# Nanobody substitutions against a ChrR-like cupin

The target is a ChrR-like cupin domain-containing protein from Arcobacteraceae.

Target sequence: MQLANFNGIVSNLLDNITPVEITKGVSQYILWKNNDGKLTAIYKFEKNSKLPFLDEHNLFDEHIFVISGVFNDGNKKYKEGSFIINPKGTSHIPQSEEGCTILVTNE

Starting nanobody, numbered sequentially like the target: EVQLVESGGGLVQAGGSLRLFCAASGFTVSDYPISWLRQAPGKRREWVALIRPSGSTLYADSVKDRFTISRDNAKNTVSLQMNSLKPEDTAIYFCARQNYDDGSLFQMSFDYWGQGTQVTVSS

Predicted starting complex, target first:
């Protein structure tokens, strides 16, 4: 039986991250990034927050998991527990009437 | 090697104007998205404006129609014209470089920052 290999594991705690407000009512918590444009982040949307312009996905597929609340992409509402893949070439207008927290990665 | 240096901050009366400058060295400003961000006392750092390599611009709602971001490729600088200033515009203003332009505000991530310039708007 092989032993577990824990070499190279990276971890982070959301409470230790100082967020950036990317637009009014939307805060970005970067959990991880690399030098090739890959990003893993938590986004917290306050009640009635909305990105003021089109959010495009020109280089990467975007994966979204709705941790809490209701995420609205400008076309469809996604409740807590939803998983969304936004393929390269798509665009949307992220917003939330009641507020939400989402995890976002790109591929 | 890569550096961003802000200047042009100061004290101004409400309703007045200021122009901030971001001088870049170690890279060409027209090759990267460049943003202005600001941080008021006791507040989170907030994004203000962006200019892309294409020349297209984006603004936070709080500054739209009052602030204008522009780029001078000959001087390798980005500037922020701030008009109709309000006391709530008081902050340290930073310029920052984004390494990739995916067109996503979500994936806005900055690899180099300036040290900031103070703007104080008195009532």
């Amino acid at each position: 039986m092989q032993l577990a290999n824990f070499n190279g594991i990276v971890s982070n705690l959301l409470d230790n991250i100082t967020p950036v407000e990317i637009t009014k009512g939307v805060s970005q918590y970067i959990l991880w990034k690399n030098n090739d444009g890959k990003l893993t982040a938590i986004y917290k949307f306050e009640k009635n927050s909305k990105l003021p312009f089109l959010d495009e996905h020109n280089l990467f597929d975007e994966h979204i998991f709705v941790i809490s609340g209701v995420f609205n992409d400008g076309n469809k509402k996604y409740k807590e527990g939803s998983f969304i893949i936004n393929p390269k070439g798509t665009s949307h207008i992220p917003q939330s009437e009641e507020g939400c927290t989402i995890l976002v990665t790109n591929e | 090697e890569v550096q961003l240096v802000e200047s042009g901050g100061g004290l101004v009366q409400a309703g007045g104007s200021l122009r901030l400058f971001c001088a870049a060295s170690g890279f060409t400003v027209s090759d990267y998205p460049i943003s202005w961000l600001r941080q008021a006392p006791g507040k989170r750092r907030e994004w203000v404006a962006l200019i892309r390599p294409s020349g297209s611009t984006l603004y936070a709602d709080s500054v739209k129609d009052r602030f204008t971001i522009s780029r001078d490729n000959a001087k390798n600088t980005v500037s922020l014209q701030m008009n109709s200033l309000k006391p709530e515009d008081t902050a340290i203003y930073f310029c920052a470089r984004q390494n990739y332009d995916d067109g996503s505000l979500f994936q806005m991530s900055f690899d180099y920052w300036g040290q900031g310039t103070q703007v104080t708007v008195s009532s």

All structures and binding effects here are computed, not measured.

## The middle of CDR3 and the edge of CDR2

Problem 1. Binder Ser104 hydrogen-bonds to target Asp55. What does p.Ser104Tyr do?

Solution. The variant is predicted to bind more weakly, so the starting design remains the incumbent, the best so far. No reliable pose emerges, but a ring may be too bulky to replace serine here.

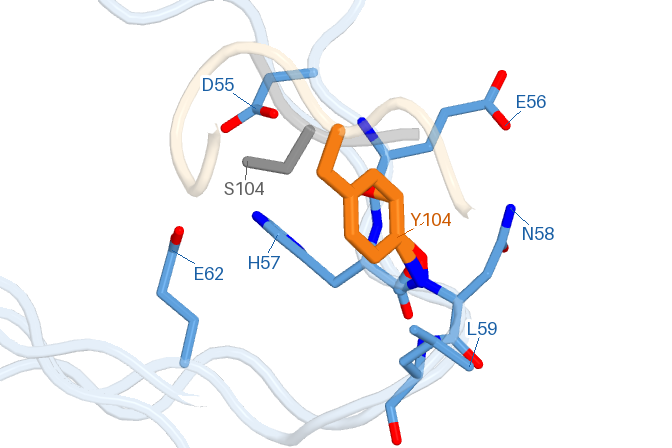
The p.Ser104Tyr site near target Asp55 and Glu56, with the old side chain gray, the new one orange and target residues blue. These views use one predicted model apiece and draw its polar contacts as dashes; only those that persist from model to model count as bonds in the text.

Problem 2. Binder Tyr59 grazes target Pro52, while Ser104 bonds to target Asp55. How does p.Tyr59Ile/p.Ser104Gly fare?

Solution. Weaker binding is predicted, with an uncertain pose. Glycine lacks serine's bonding hydroxyl, though either substitution could be responsible.

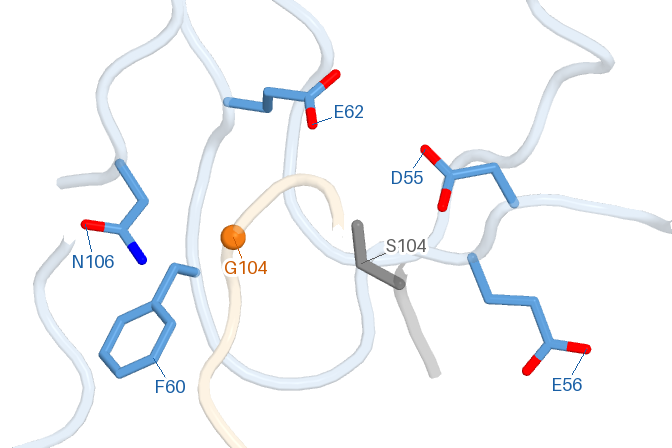
The p.Ser104Gly site, overlaid on the incumbent's pose, near target Asp55 and Glu56.

Problem 3. Binder Phe106 nestles among target Tyr43, Phe45, Leu51, Pro94, Ile102 and Val104. What follows from p.Phe106Ala?

Solution. This design is predicted to bind more weakly and cannot be placed confidently. A methyl group probably leaves too much of this largely hydrophobic pocket empty.

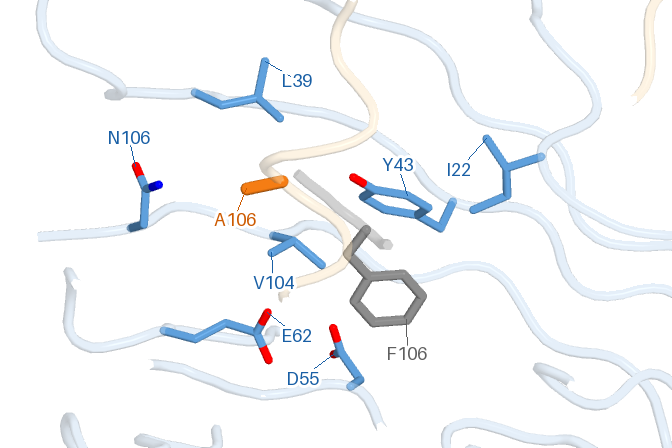
The p.Phe106Ala site with target Tyr43 and Val104.

Problem 4. Binder Gln107 touches and hydrogen-bonds to target Asn106. What is the effect of p.Gln107Tyr?

Solution. Predicted binding is about the same, and the incumbent stays. Tyrosine contacts target Leu39, Glu62 and Asn106, bonding to Glu62. Losses elsewhere, including a bond from binder Asp102 to target Asn58, may offset this.

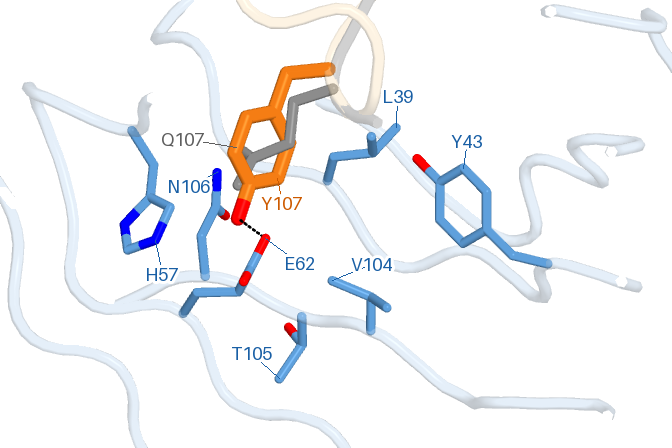
The p.Gln107Tyr site with target Leu39, Glu62 and Asn106.

Problem 5. Binder Tyr59 brushes target Pro52, and Gly103 shares a backbone hydrogen bond with target Glu56. What happens with p.Tyr59Leu/p.Gly103Tyr?

Solution. The pair is predicted to bind more weakly, without a dependable pose. The loop may need glycine's flexibility, but this step does not separate the substitutions.

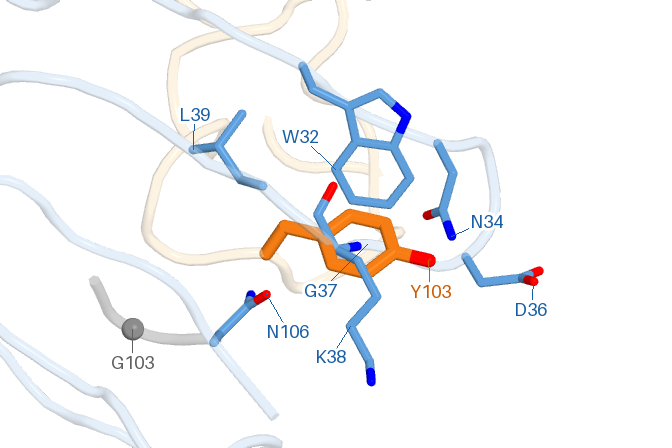
The p.Gly103Tyr site, overlaid on the incumbent's pose, near target Trp32, Asn34 and Leu39.

Problem 6. Binder Ser104 bonds to target Asp55, and the Met108 backbone to target Gln28. How does p.Ser104Thr/p.Met108Tyr compare?

Solution. Predicted binding weakens, and the pose is unresolved. Threonine keeps a hydroxyl, so its extra methyl or the new tyrosine ring may cause crowding.

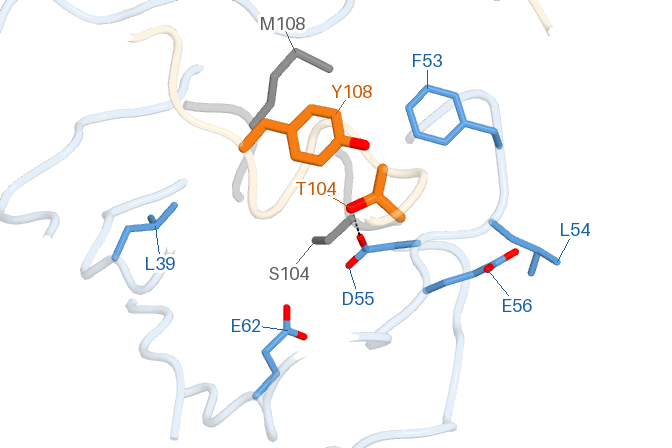
The p.Ser104Thr/p.Met108Tyr sites with target Leu39, Phe53 and Asp55.

## CDR3 beside target Lys33 and Asp55

Problem 7. Binder Ser109 only skims target Ile30, Lys33 and Leu39. What does p.Ser109Asp do?

Solution. Predicted binding hardly changes, so serine stays. Aspartate lies against target Leu39 and forms a salt bridge with Lys33, but that lysine loses its bond to the binder's Phe110 backbone, plausibly an even trade.

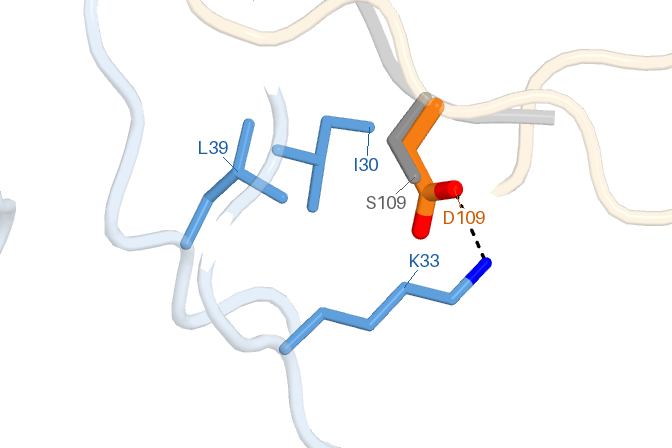
The p.Ser109Asp site with target Ile30, Lys33 and Leu39.

Problem 8. Binder Ser104 offers its hydroxyl to the acidic target Asp55. What follows from p.Ser104Arg?

Solution. The variant is predicted to bind more weakly. No trustworthy pose appears despite the complementary charge. Together with the tyrosine result, this suggests limited room.

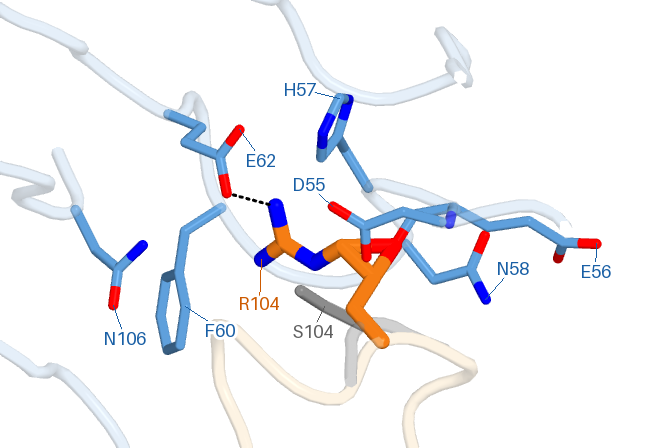
The p.Ser104Arg site with target Asp55, Glu56 and Glu62.

## Around target Tyr43 and Phe53

Problem 9. Binder Phe106 occupies the hydrophobic pocket, its backbone bonded to target Gln28 and Tyr43. How does p.Phe106Leu fare?

Solution. It is predicted to bind more tightly and becomes the incumbent. Leucine retains only target Tyr43, Leu51 and Pro94 as partners, while binder Gln107 gains a bond to target Glu62. Leucine may fill the pocket better than alanine while letting the loop settle more easily than phenylalanine.

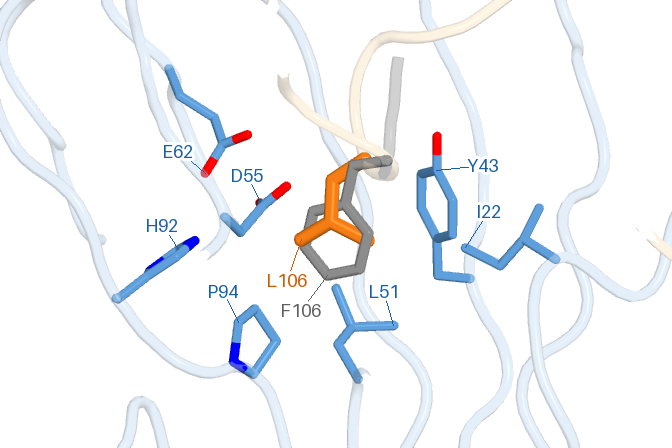
The p.Phe106Leu site with target Tyr43, Leu51 and Pro94.

Problem 10. Binder Leu58, in CDR2, rests against target Phe53. What is the effect of p.Leu58Arg?

Solution. Tighter binding is predicted, and the substitution is carried forward. Arginine keeps that contact, binder Arg52 gains a salt bridge to target Glu56, and the binder's Asp102 backbone gains bonds to target Asn58. The benefit may be indirect, or reflect positive charge near an acidic patch.

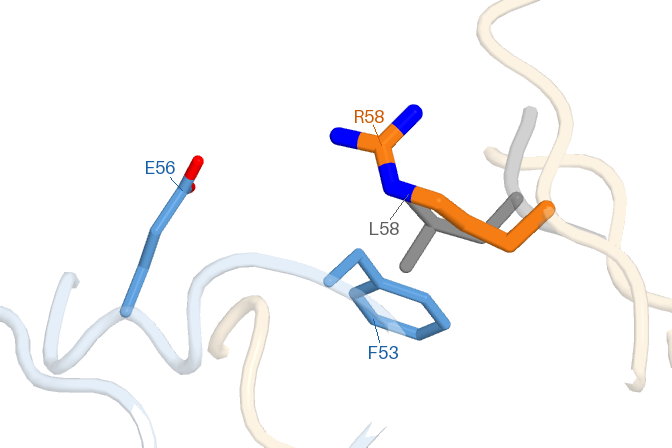
The p.Leu58Arg site with target Phe53 and Glu56.

Problem 11. Binder Leu105 contacts target Leu51, Pro52 and Phe53. Binder Gln107 touches target Leu39 and bonds to Glu62 and Asn106. What happens with p.Leu105His/p.Gln107Met?

Solution. This design is predicted to bind more tightly and takes over as incumbent. Histidine sits against target Ile22, Leu51 and Phe53 and hydrogen-bonds to the Ile22 backbone. Methionine lies along target Leu39, Val104 and Asn106, and the binder's Leu106 backbone gains bonds to target Gln28 and Asp55. A polar ring and a flexible hydrophobic chain may both help, but neither is tested alone.

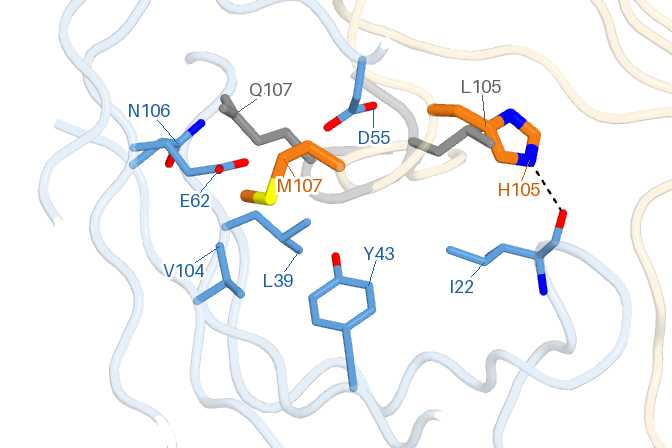
The p.Leu105His/p.Gln107Met sites with target Ile22, Leu39 and Val104.

Problem 12. Binder Leu106 touches target Tyr43 and Leu51, and binder Met108 touches target Ile22. How does p.Leu106Asn/p.Met108Ser compare?

Solution. The variant is predicted to bind far more weakly and has no reliable pose. Polar replacements probably sacrifice hydrophobic packing, though each one's share is unknown.

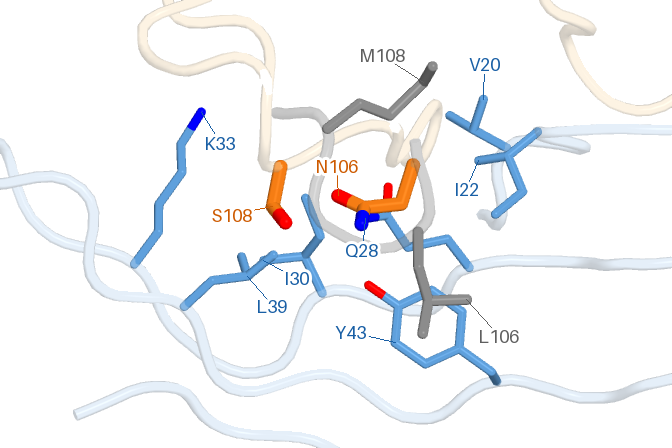
The p.Leu106Asn/p.Met108Ser sites, overlaid on the incumbent's pose, near target Ile22, Gln28 and Tyr43.

Problem 13. Besides its pocket contacts, binder Leu106 bonds through its backbone to target Gln28, Tyr43 and Asp55. What does p.Leu106Trp do?

Solution. Far weaker binding is predicted, so leucine stays. Tryptophan keeps those bonds, reaches target residues including Ile64, Phe71 and His92, and bonds to Asp55 and Glu62. These gains do not explain the result. The large ring may strain the loop, as binder Asp102 and His105 both lose some packing.

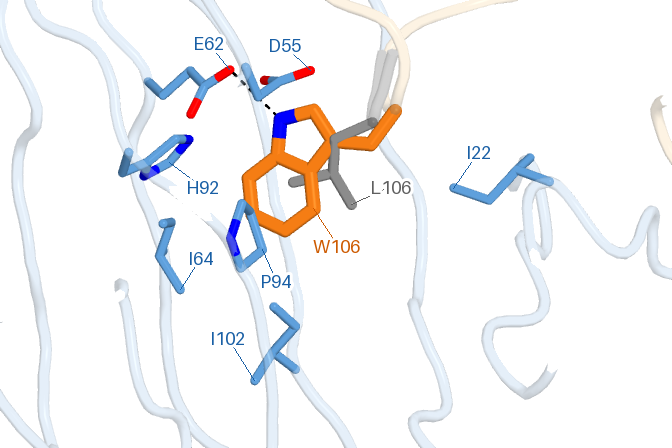
The p.Leu106Trp site with target Asp55, Glu62, Ile64 and His92.

## The start of CDR3

Problem 14. Binder Asn99 hydrogen-bonds to the backbone of target Asn35. What follows from p.Asn99Tyr?

Solution. It is predicted to bind more weakly than the incumbent. Tyrosine leans on target Asn35 without the hydrogen bond, which packing apparently cannot replace.

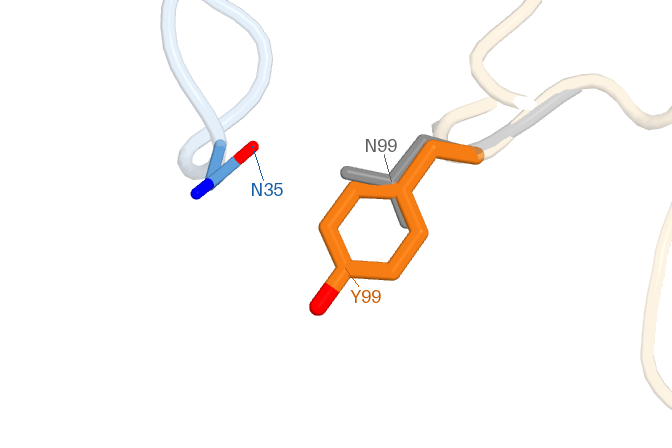
The p.Asn99Tyr site with target Asn35.

Problem 15. Starting again from binder Asn99 bonded to target Asn35, how does p.Asn99Asp fare?

Solution. Predicted binding is essentially unchanged, and asparagine stays. Aspartate forms a salt bridge with target Lys33, which may compensate for the lost bond.

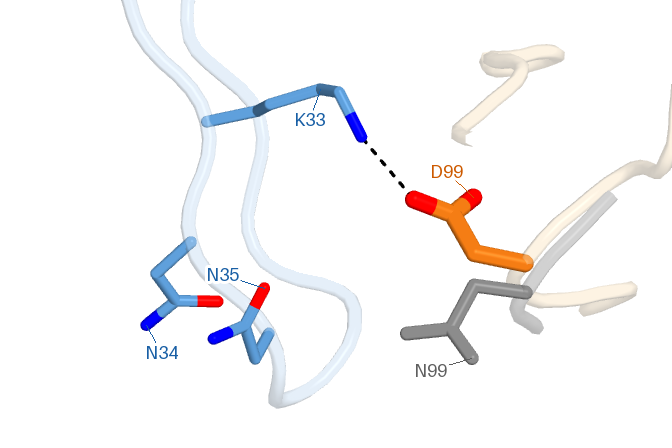
The p.Asn99Asp site with target Lys33 and Asn35.

Problem 16. Binder Tyr100 lies against target Asp36 and Gly37. What is the effect of p.Tyr100Ser?

Solution. The variant is predicted to bind about as tightly, leaving the incumbent in place. Serine hardly reaches the target, while binder Asn99 gains a bond to the target's Asn34 backbone. The ring may contribute little, or its loss may be compensated.

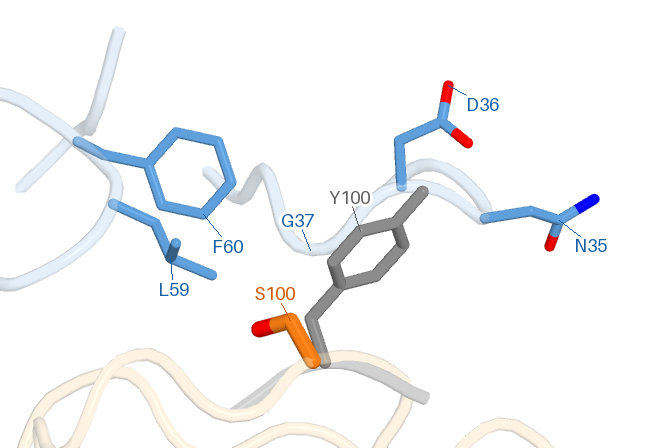
The p.Tyr100Ser site with target Asp36, Gly37 and Leu59.

## The whole interface

The best design comes from step 11 and carries p.Leu58Arg/p.Leu105His/p.Phe106Leu/p.Gln107Met. It is predicted to bind far more tightly than the start, with a confidently modelled interface.

Final sequence: EVQLVESGGGLVQAGGSLRLFCAASGFTVSDYPISWLRQAPGKRREWVALIRPSGSTRYADSVKDRFTISRDNAKNTVSLQMNSLKPEDTAIYFCARQNYDDGSHLMMSFDYWGQGTQVTVSS

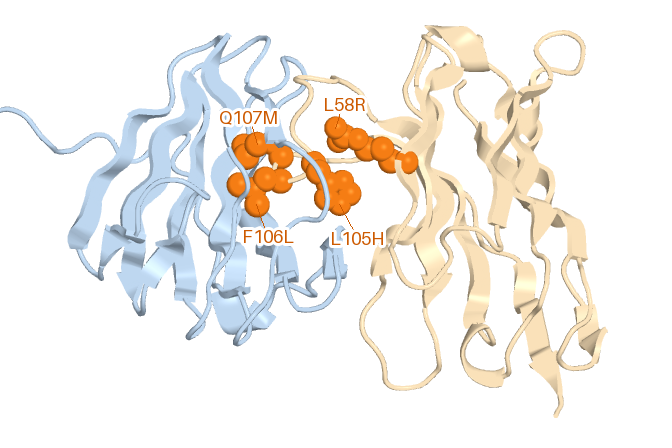
The final complex, with the target pale blue, the binder pale orange and side chains that differ from the start as orange spheres.

The predictions favor a binder whose CDR3 residues 102 to 108 carry the interface, with backbone bonds to target Gln28, Tyr43, Asp55, Glu56 and Asn58. Framework Arg44, Arg45 and Trp47, never varied here, add contacts around target Glu21.

In the binder, they favor small, hydrogen-bonding serine at 104, medium-sized hydrophobic leucine at 106, arginine at 58, and histidine at 105 together with methionine at 107. Position 99 suits a short polar side chain, while 100 and 109 tolerate the substitutions tried.

They disfavor bulk at 104, tyrosine at 99, and either alanine or tryptophan at 106. Gly103 and Met108 seem worth keeping, although that evidence comes only from paired substitutions. Added contacts alone do not ensure tighter predicted binding.